Q: The target is LPS:glycosyltransferase: MNILVTLNANYLGPLTTMLTSLFLNNPGERFTIYLMHSSIDDGALERLGTYIRRHGSELQIIRVGEGEFEDAPVLMHYTKEMYYRLLAHRFLPPEVDRILYLDPDILVLNAVRPLYETDLDGCLYAACYHDKFSVKEINRIRLMPYDIDYYYNSGVLLMNLELQREQIKEDIIYQFVEKNRSRLVMPDQDILNALYSKKIKPLDETLYNYDARFYLYYKLKTNGQCDMDYVINRTVILHFCGKKKPWSRSYSGKFHALYKHYERLTRRGLQAAELPQATAPEEAPPAPRISAASD

The starting minibinder is: MTFLEILRALAKKYGLTGISEERIEELAQAIEDFMDDDGDKSKEDVILAAEYLAEVMSGNKEAQKLLEAMARYYQS

This is the structural model for those sequences.
């Protein structure tokens, strides 16, 4: 299964934690991780690649050169990285026709294959919107005259790359940014919704983009059905939306302990990858292979 | 007053005895969770959160009435 990530060096830690959760909760699945970046150190990418290969998956690096997006409008507080997920179809190998984009502030708790295999039915994306009336109503007014019914979260995108190569034109994106730059609050998400919301297949947010801030909202909305047991056993993607991030010491959200657990597993996994003999496995007694099938 | 203290007082004022204390605590915390991480708790934001939760709680008449009363409390 193909996974797209886009980040700067500050998010390598959170990315590695998210990938650890993906691998541990999808045993026997093989992933190709496409990392789209412009500034991450080669040594850091090599270490990440070694870690990913240890889990039976692979890393593919997509470097965005300095000449890329040269004609792109610049927003005062944003880098060219705001364009990466919108225009990734230009950089990904032409044989890749489907990819799942994931933000780094995510934990994967359950099997992703049902999400990955979703029928896109002529849509450019499949995504979730968070069903909060205040967010959707404010975003509809802010994005006028562009007609949108829902405000999709761009942190989890199943992408139809074949159709995107045909239908997504970078000039249209650039013209939108030039015309609307004073109104953009979350530029990549705003662009996605203003231009493509009618070509997004909606997904269940409680499964595929659960907002970690709203545990009690989900529980109340579902009359107790969407509780902690639901999140642990059913939710696929737990998304730590908002300014407060779970890798901060000051984070006090409902799922902080769960995030800390995966951070610990990630640190142990990284140490084992760097020090393959740290546990001195040759000192272990020569245990007969008790489940010793010759597979 | 906290959202929890307001909800307790409104439940008492309107005789909403079918709502458990645990449910009142959950409603108060759910309203808190809708508030911006860095932003102010504006009256408008609280009113919108209470009104939205009231629609979500349409299958629980007393919880819905309590949340509608909270929205009116902030409108005054």
């Amino acid at each position: 299964m193909n996974i797209l990530v886009t980040l700067n060096a500050n998010y390598l830690g959170p990315l590695t934690t998210m990938l650890t959760s993906l691998f541990l909760n999808n045993p026997g699945e093989r992933f190709t991780i496409y990392l789209m970046h412009s500034s991450i150190d080669d040594g850091a990418l090599e270490r990440l690649g070694t870690y990913i290969r240890r889990h039976g998956s692979e890393l593919q690096i997509i470097r965005v050169g300095e000449g890329e997006f040269e004609d792109a409008p610049v927003l005062m507080h944003y880098t060219k990285e705001m364009y990466y997920r919108l225009l990734a179809h230009r950089f990904l190998p032409p044989e890749v026709d489907r990819i799942l984009y994931l933000d780094p502030d995510i934990l994967v708790l359950n099997a992703v294959r049902p999400l990955y295999e979703t029928d896109l039915d002529g849509c450019l994306y499949a995504a979730c919107y968070h069903d909060k009336f205040s967010v959707k109503e404010i975003n509809r007014i802010r994005l006028m005259p562009y007609d949108i019914d829902y405000y999709y979260n761009s942190g989890v995108l199943l992408m139809n790359l074949e159709l995107q190569r045909e239908q997504i034109k970078e000039d249209i994106i650039y013209q939108f940014v030039e015309k609307n730059r004073s109104r953009l609050v979350m530029p990549d998400q705003d662009i996605l919704n203003a231009l493509y919301s009618k070509k997004i297949k909606p997904l269940d947010e409680t499964l595929y983009n659960y907002d970690a801030r709203f545990y009690l909202y989900y529980k109340l909305k579902t009359n107790g059905q969407c509780d902690m047991d639901y999140v642990i056993n059913r939710t696929v993607i737990l998304h730590f939306c908002g300014k407060k991030k779970p890798w901060s010491r000051s984070y006090s959200g409902k799922f902080h302990a769960l995030y800390k657990h995966y951070e610990r597993l990630t640190r142990r996994g990284l140490q084992a990858a760097e020090l393959p003999q740290a546990t001195a496995p040759e000192e272990a007694p020569p245990a007969p292979r008790i489940s010793a099938a010759s597979d | 007053m906290t959202f929890l203290e307001i909800l307790r007082a409104l439940a008492k004022k309107y005789g909403l005895t079918g709502i458990s204390e645990e449910r009142i605590e959950e409603l108060a915390q759910a309203i808190e969770d809708f508030m911006d991480d860095d932003g102010d708790k504006s009256k408008e934001d609280v009113i919108l959160a209470a009104e939205y939760l009231a629609e979500v709680m349409s299958g629980n008449k007393e919880a819905q009435k309590l949340l509608e009363a909270m929205a009116r409390y902030y409108q005054s």

A: All structures and changes in binding discussed here are computed predictions, not laboratory measurements.

Q: The binder's Ala30 lightly brushes target Leu216 and Leu220. What does A30F do?

A: The mutant underperforms the starting design in silico and is dropped. It has no reliable predicted binding mode, so one can only infer that a phenyl ring is too bulky for this spot on helix 2.

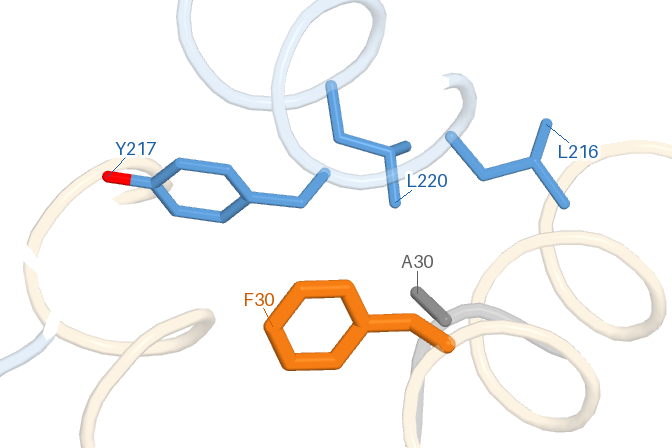
A30F is overlaid on the earlier pose, with the old side chain gray, the new one orange, and target Leu216, Tyr217 and Leu220 blue. Dashes in these pictures mark polar contacts in a single prediction; the text counts only contacts that most of the models share.

Q: Ala49, on binder helix 3, has no consistent partner on the target. How does A49D fare?

A: It outperforms the starting design by a wide margin in silico and becomes the parent sequence. Asp49 forms salt bridges with target Lys132 and Lys136, so the gain probably comes from placing a negative charge beside two positive ones.

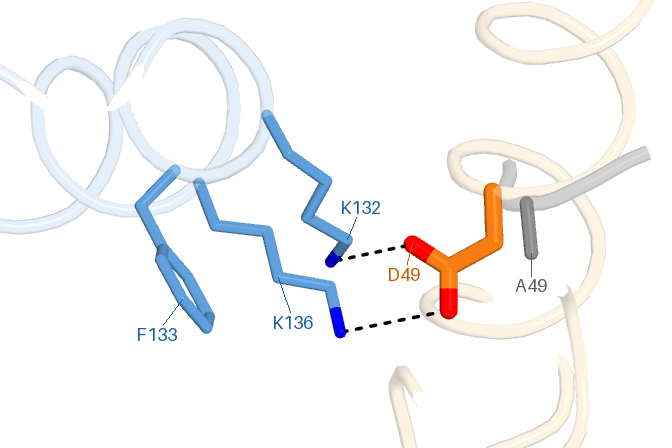
A49D is shown with target Lys132, Phe133 and Lys136.

Q: What about E26D+D37S+L53W? Binder Glu26 grazes target Leu216, Lys219 and Leu220, and Leu53 grazes target Tyr217. Asp37 forms a salt bridge with target Arg213, rests against Gly242 and Lys243, and hydrogen-bonds to the Lys243 backbone.

A: In silico it badly underperforms the parent sequence, which stays. The binder cannot be placed with confidence, and no single replacement can be blamed.

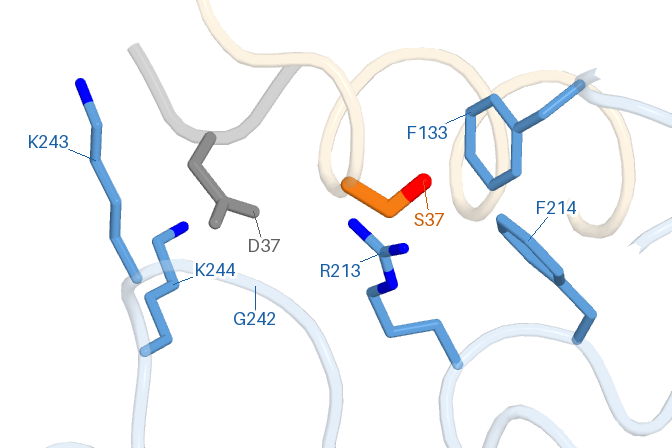
D37S is overlaid on the earlier pose near target Arg213, Gly242 and Lys243.

Q: And D37A alone, at the aspartate that meets target Arg213, Gly242 and Lys243?

A: This mutant greatly underperforms in silico and is not kept. Ala37 sits against target Arg213 and Phe214, but a methyl group offers no salt bridge or hydrogen bond, which this parent sequence seems to rely on.

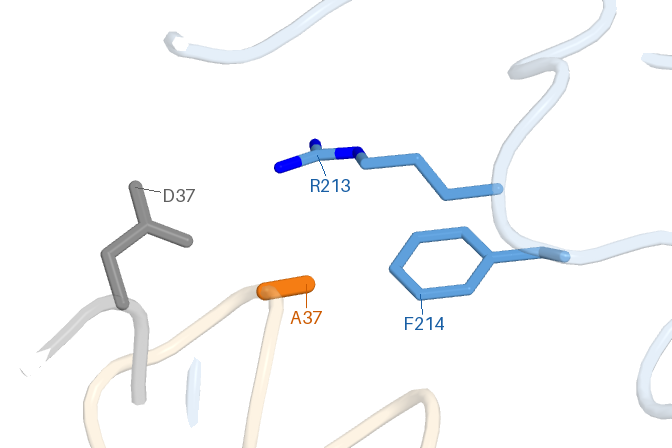
D37A appears with target Arg213 and Phe214, the old binder overlaid on the new pose.

Q: Val56, on binder helix 3, leans on target Lys221. What happens with V56D?

A: The parent sequence stays, since it far outperforms the mutant in silico. Asp56 still meets Lys221 and hydrogen-bonds to target Tyr217. Binder Glu26 and Leu53 gain contacts with target Leu220 and Tyr217 respectively, and the salt bridge to target Arg213 passes from Asp37 to Asp36. The cost of partly burying a charge may outweigh these additions.

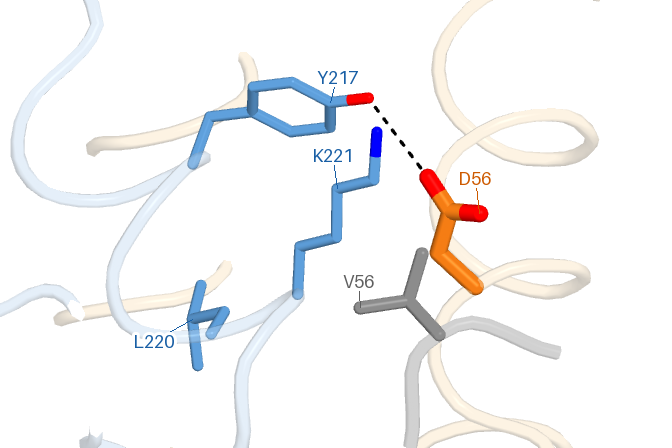
V56D is shown with target Tyr217, Leu220 and Lys221.

Q: How does A30S+F34Y+L53Y compare? Binder Phe34 nestles against target Lys132, Phe214 and Tyr217. Ala30 only skims target Leu216, Tyr217 and Leu220, and Leu53 skims Tyr217.

A: It underperforms severely in silico and is discarded. No trustworthy complex emerges. Each replacement adds a hydroxyl near a largely nonpolar surface, which may be unfavorable, but their effects cannot be separated.

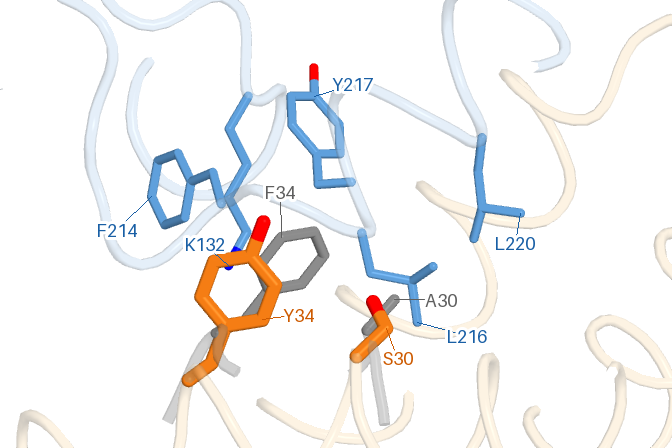
F34Y and A30S are shown with target Lys132, Phe214, Leu216, Tyr217 and Leu220.

Q: Arg23, on binder helix 2, lies against target Leu220. What does R23L change?

A: It performs on a par with the parent sequence in silico and is not adopted. Leu23 makes only glancing contact with Leu220, suggesting that the arginine's packing matters little.

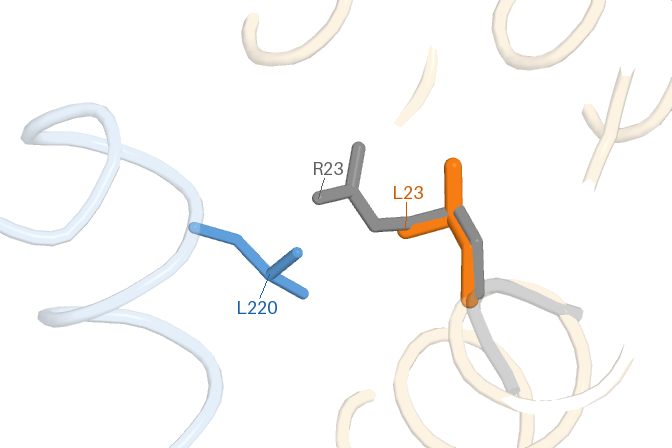
R23L is shown beside target Leu220.

Q: What of R23L+A30V+D38E? Binder Arg23 meets target Leu220, Ala30 skims Leu216, Tyr217 and Leu220, and Asp38 has no lasting target contact.

A: This mutant outperforms in silico, and all three replacements enter the parent sequence. Val30 packs against target Leu216 and Tyr217, and Glu38 forms salt bridges with target Lys132 and Lys136. Binder Leu23 just brushes Leu220, while Leu27 and Met57 lose their contacts with it. Since R23L alone is neutral, valine's modest bulk or glutamate's longer reach probably helps, though neither is isolated.

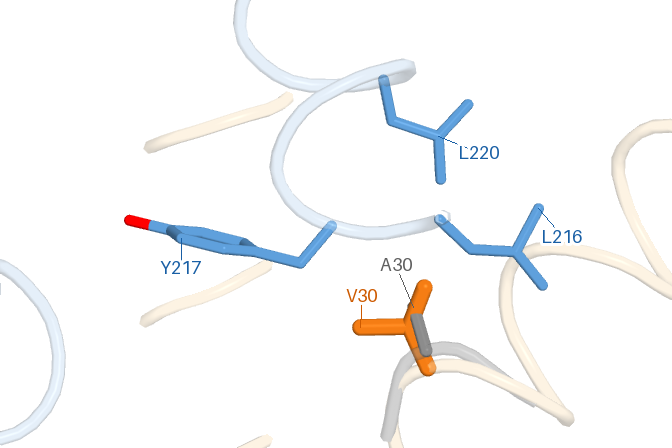
A30V is shown with target Leu216, Tyr217 and Leu220.

Q: Binder Asp37 now packs and pairs its charge with target Arg213. What does D37A do in this background?

A: Here it outperforms the parent sequence in silico and is carried forward. Ala37 again lies against target Arg213 and Phe214, so its own contacts do not explain the reversal. Perhaps the aspartate is dispensable now that it no longer holds target Lys243 and Glu38 supplies another anchor.

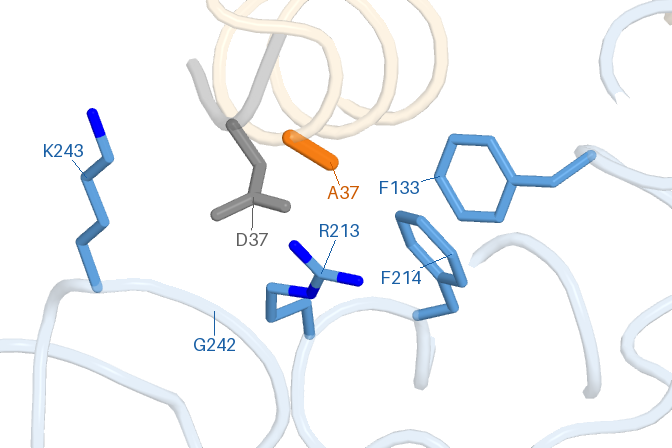
D37A is shown with target Phe133, Arg213, Phe214, Gly242 and Lys243.

Q: Asp33, on binder helix 2, rests on target Phe214. How about D33L?

A: It underperforms heavily in silico, so Asp33 stays. Leu33 still touches Phe214, but binder Ala37 loses contact with target Arg213. Leucine may shift the local fit, or the negative charge may be useful near that arginine.

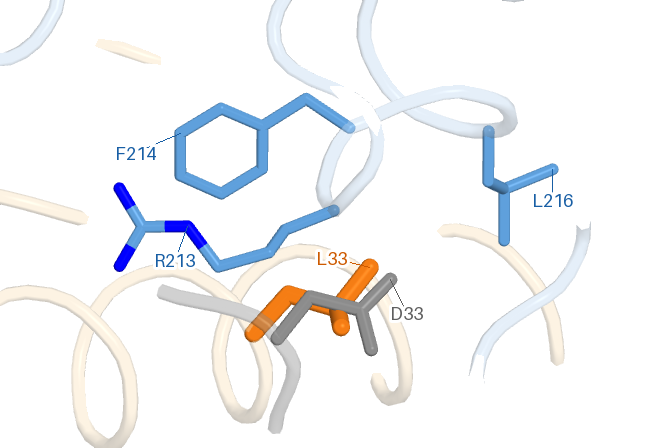
D33L is shown with target Arg213, Phe214 and Leu216.

Q: Binder Glu26 touches target Leu216 and forms a salt bridge with Lys219, while Glu38 and Asp49 both pair with target Lys132. What comes of E26V+E38D+D49Q?

A: The parent sequence far outperforms it in silico and is retained. The mutant's placement is uncertain. Removing two acids and shortening a third plausibly weakens the pairing with the lysines, but each one's share is unknown.

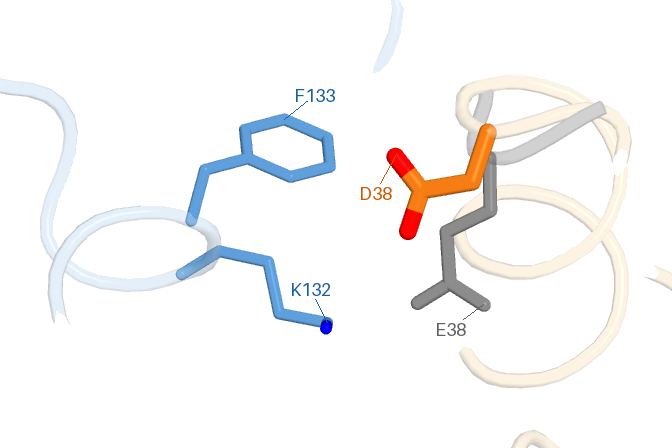
E38D is overlaid on the earlier pose beside target Lys132 and Phe133.

Q: And V30R+A37M+D49E? Binder Val30 contacts target Leu216 and Tyr217, Ala37 contacts target Arg213 and Phe214, and Asp49 pairs with target Lys132.

A: It underperforms sharply in silico and is set aside, with no dependable bound structure to inspect. All three side chains grow, and arginine brings charge to a nonpolar patch, so crowding or mismatched chemistry could be responsible.

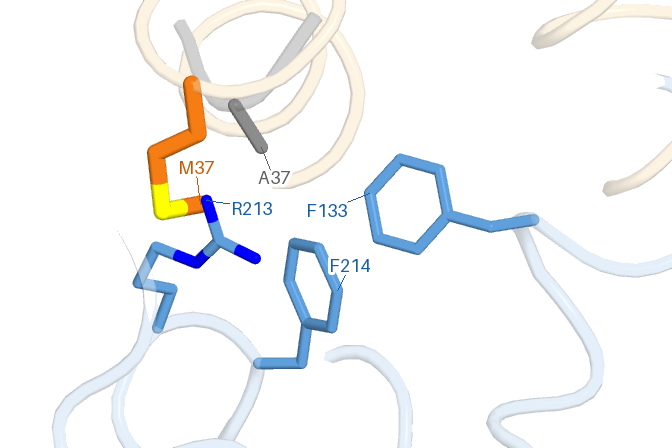
A37M is overlaid on the earlier pose near target Phe133, Arg213 and Phe214.

Q: With binder Ala37 against target Arg213 and Phe214, what does A37I do?

A: In silico the mutant underperforms, and alanine stays. Ile37 keeps both partners and adds target Phe133. Despite the extra contact, its branched side chain may be too large to let the helix settle.

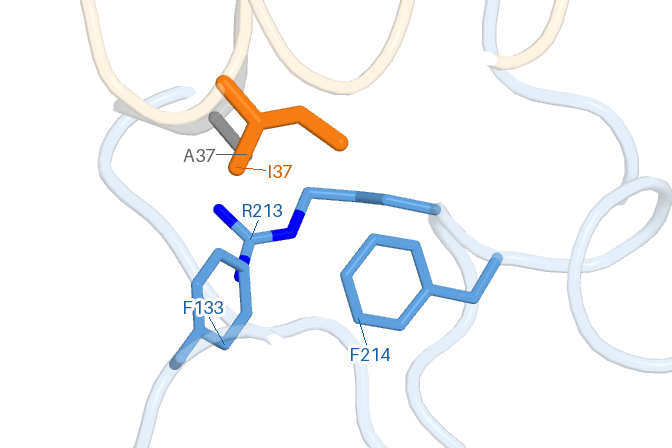
A37I is shown with target Phe133, Arg213 and Phe214.

Q: Binder Phe34 sits among target Lys132, Phe214 and Tyr217. How does F34M fare?

A: By a large margin it underperforms in silico, so Phe34 remains. Met34 scarcely reaches Phe214, and binder Asp49 loses its salt bridge with Lys132. The rigid ring probably both fills this site and helps position the lysine.

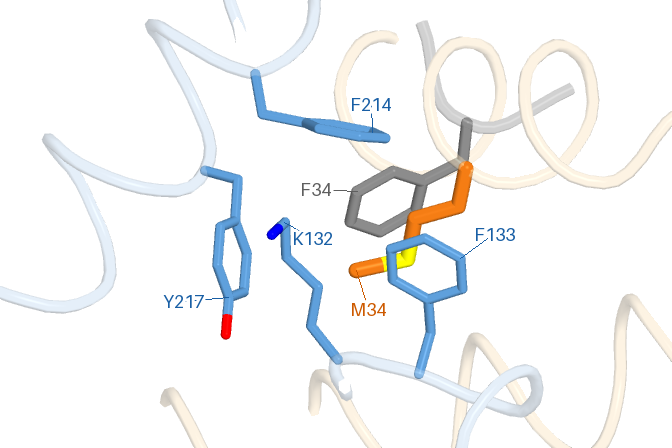
F34M is shown with target Lys132, Phe133, Phe214 and Tyr217.

Q: Gln75, on binder helix 4, has no regular target contact. What about Q75E?

A: It roughly matches the parent sequence in silico and is not kept. Glu75 also finds no steady partner, as expected away from the interface.

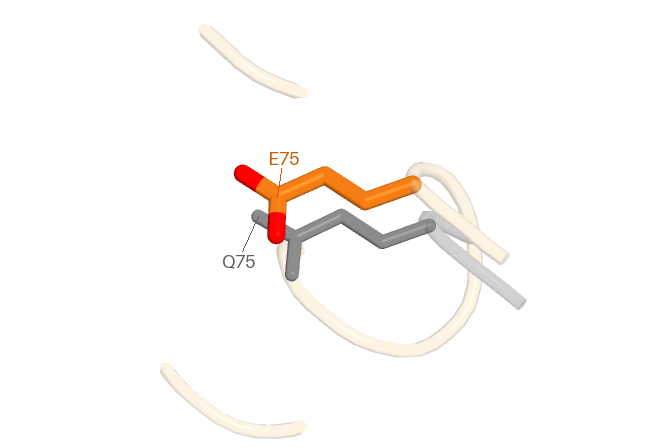
Q75E is shown with no target residue close enough to draw.

Q: Which design is best overall?

A: The one carrying R23L+A30V+D37A+D38E+A49D, which far outperforms the start in silico and has a confidently predicted interface: MTFLEILRALAKKYGLTGISEELIEELAQVIEDFMDAEGDKSKEDVILDAEYLAEVMSGNKEAQKLLEAMARYYQS

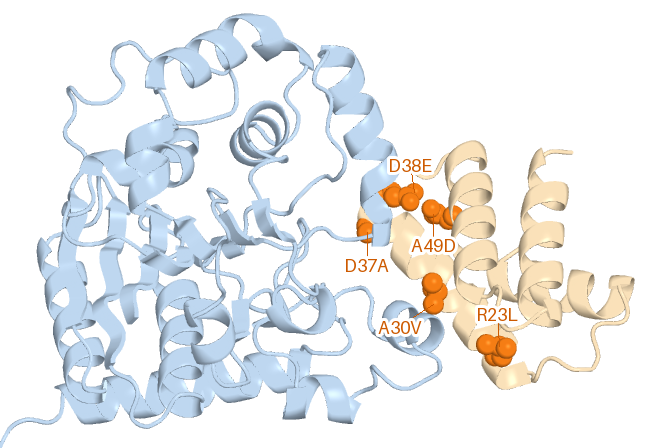
The final complex shows the target in pale blue and the binder in pale orange, with side chains that differ from the start as orange spheres.

Q: What does this target want from a binder?

A: The predictions favor a nonpolar center flanked by acids, on binder helices 2 and 3. The center has aromatic Phe34 against target Lys132, Phe214 and Tyr217, and compact Val30 against target Leu216 and Tyr217. Binder Tyr52 hydrogen-bonds to Tyr217, while nonpolar Val56 and Met57 cover target Tyr217, Leu220 and Lys221.

Around it, binder Asp49 and Glu38 pair with target Lys132, Glu26 pairs with target Lys219, and Asp33 rests on target Phe214. Small Ala37 is favored, but only once R23L+A30V+D38E is present.

The predictions disfavor bulky side chains at binder positions 30 and 37, an acid at 56, leucine at 33, and loss of the ring at 34.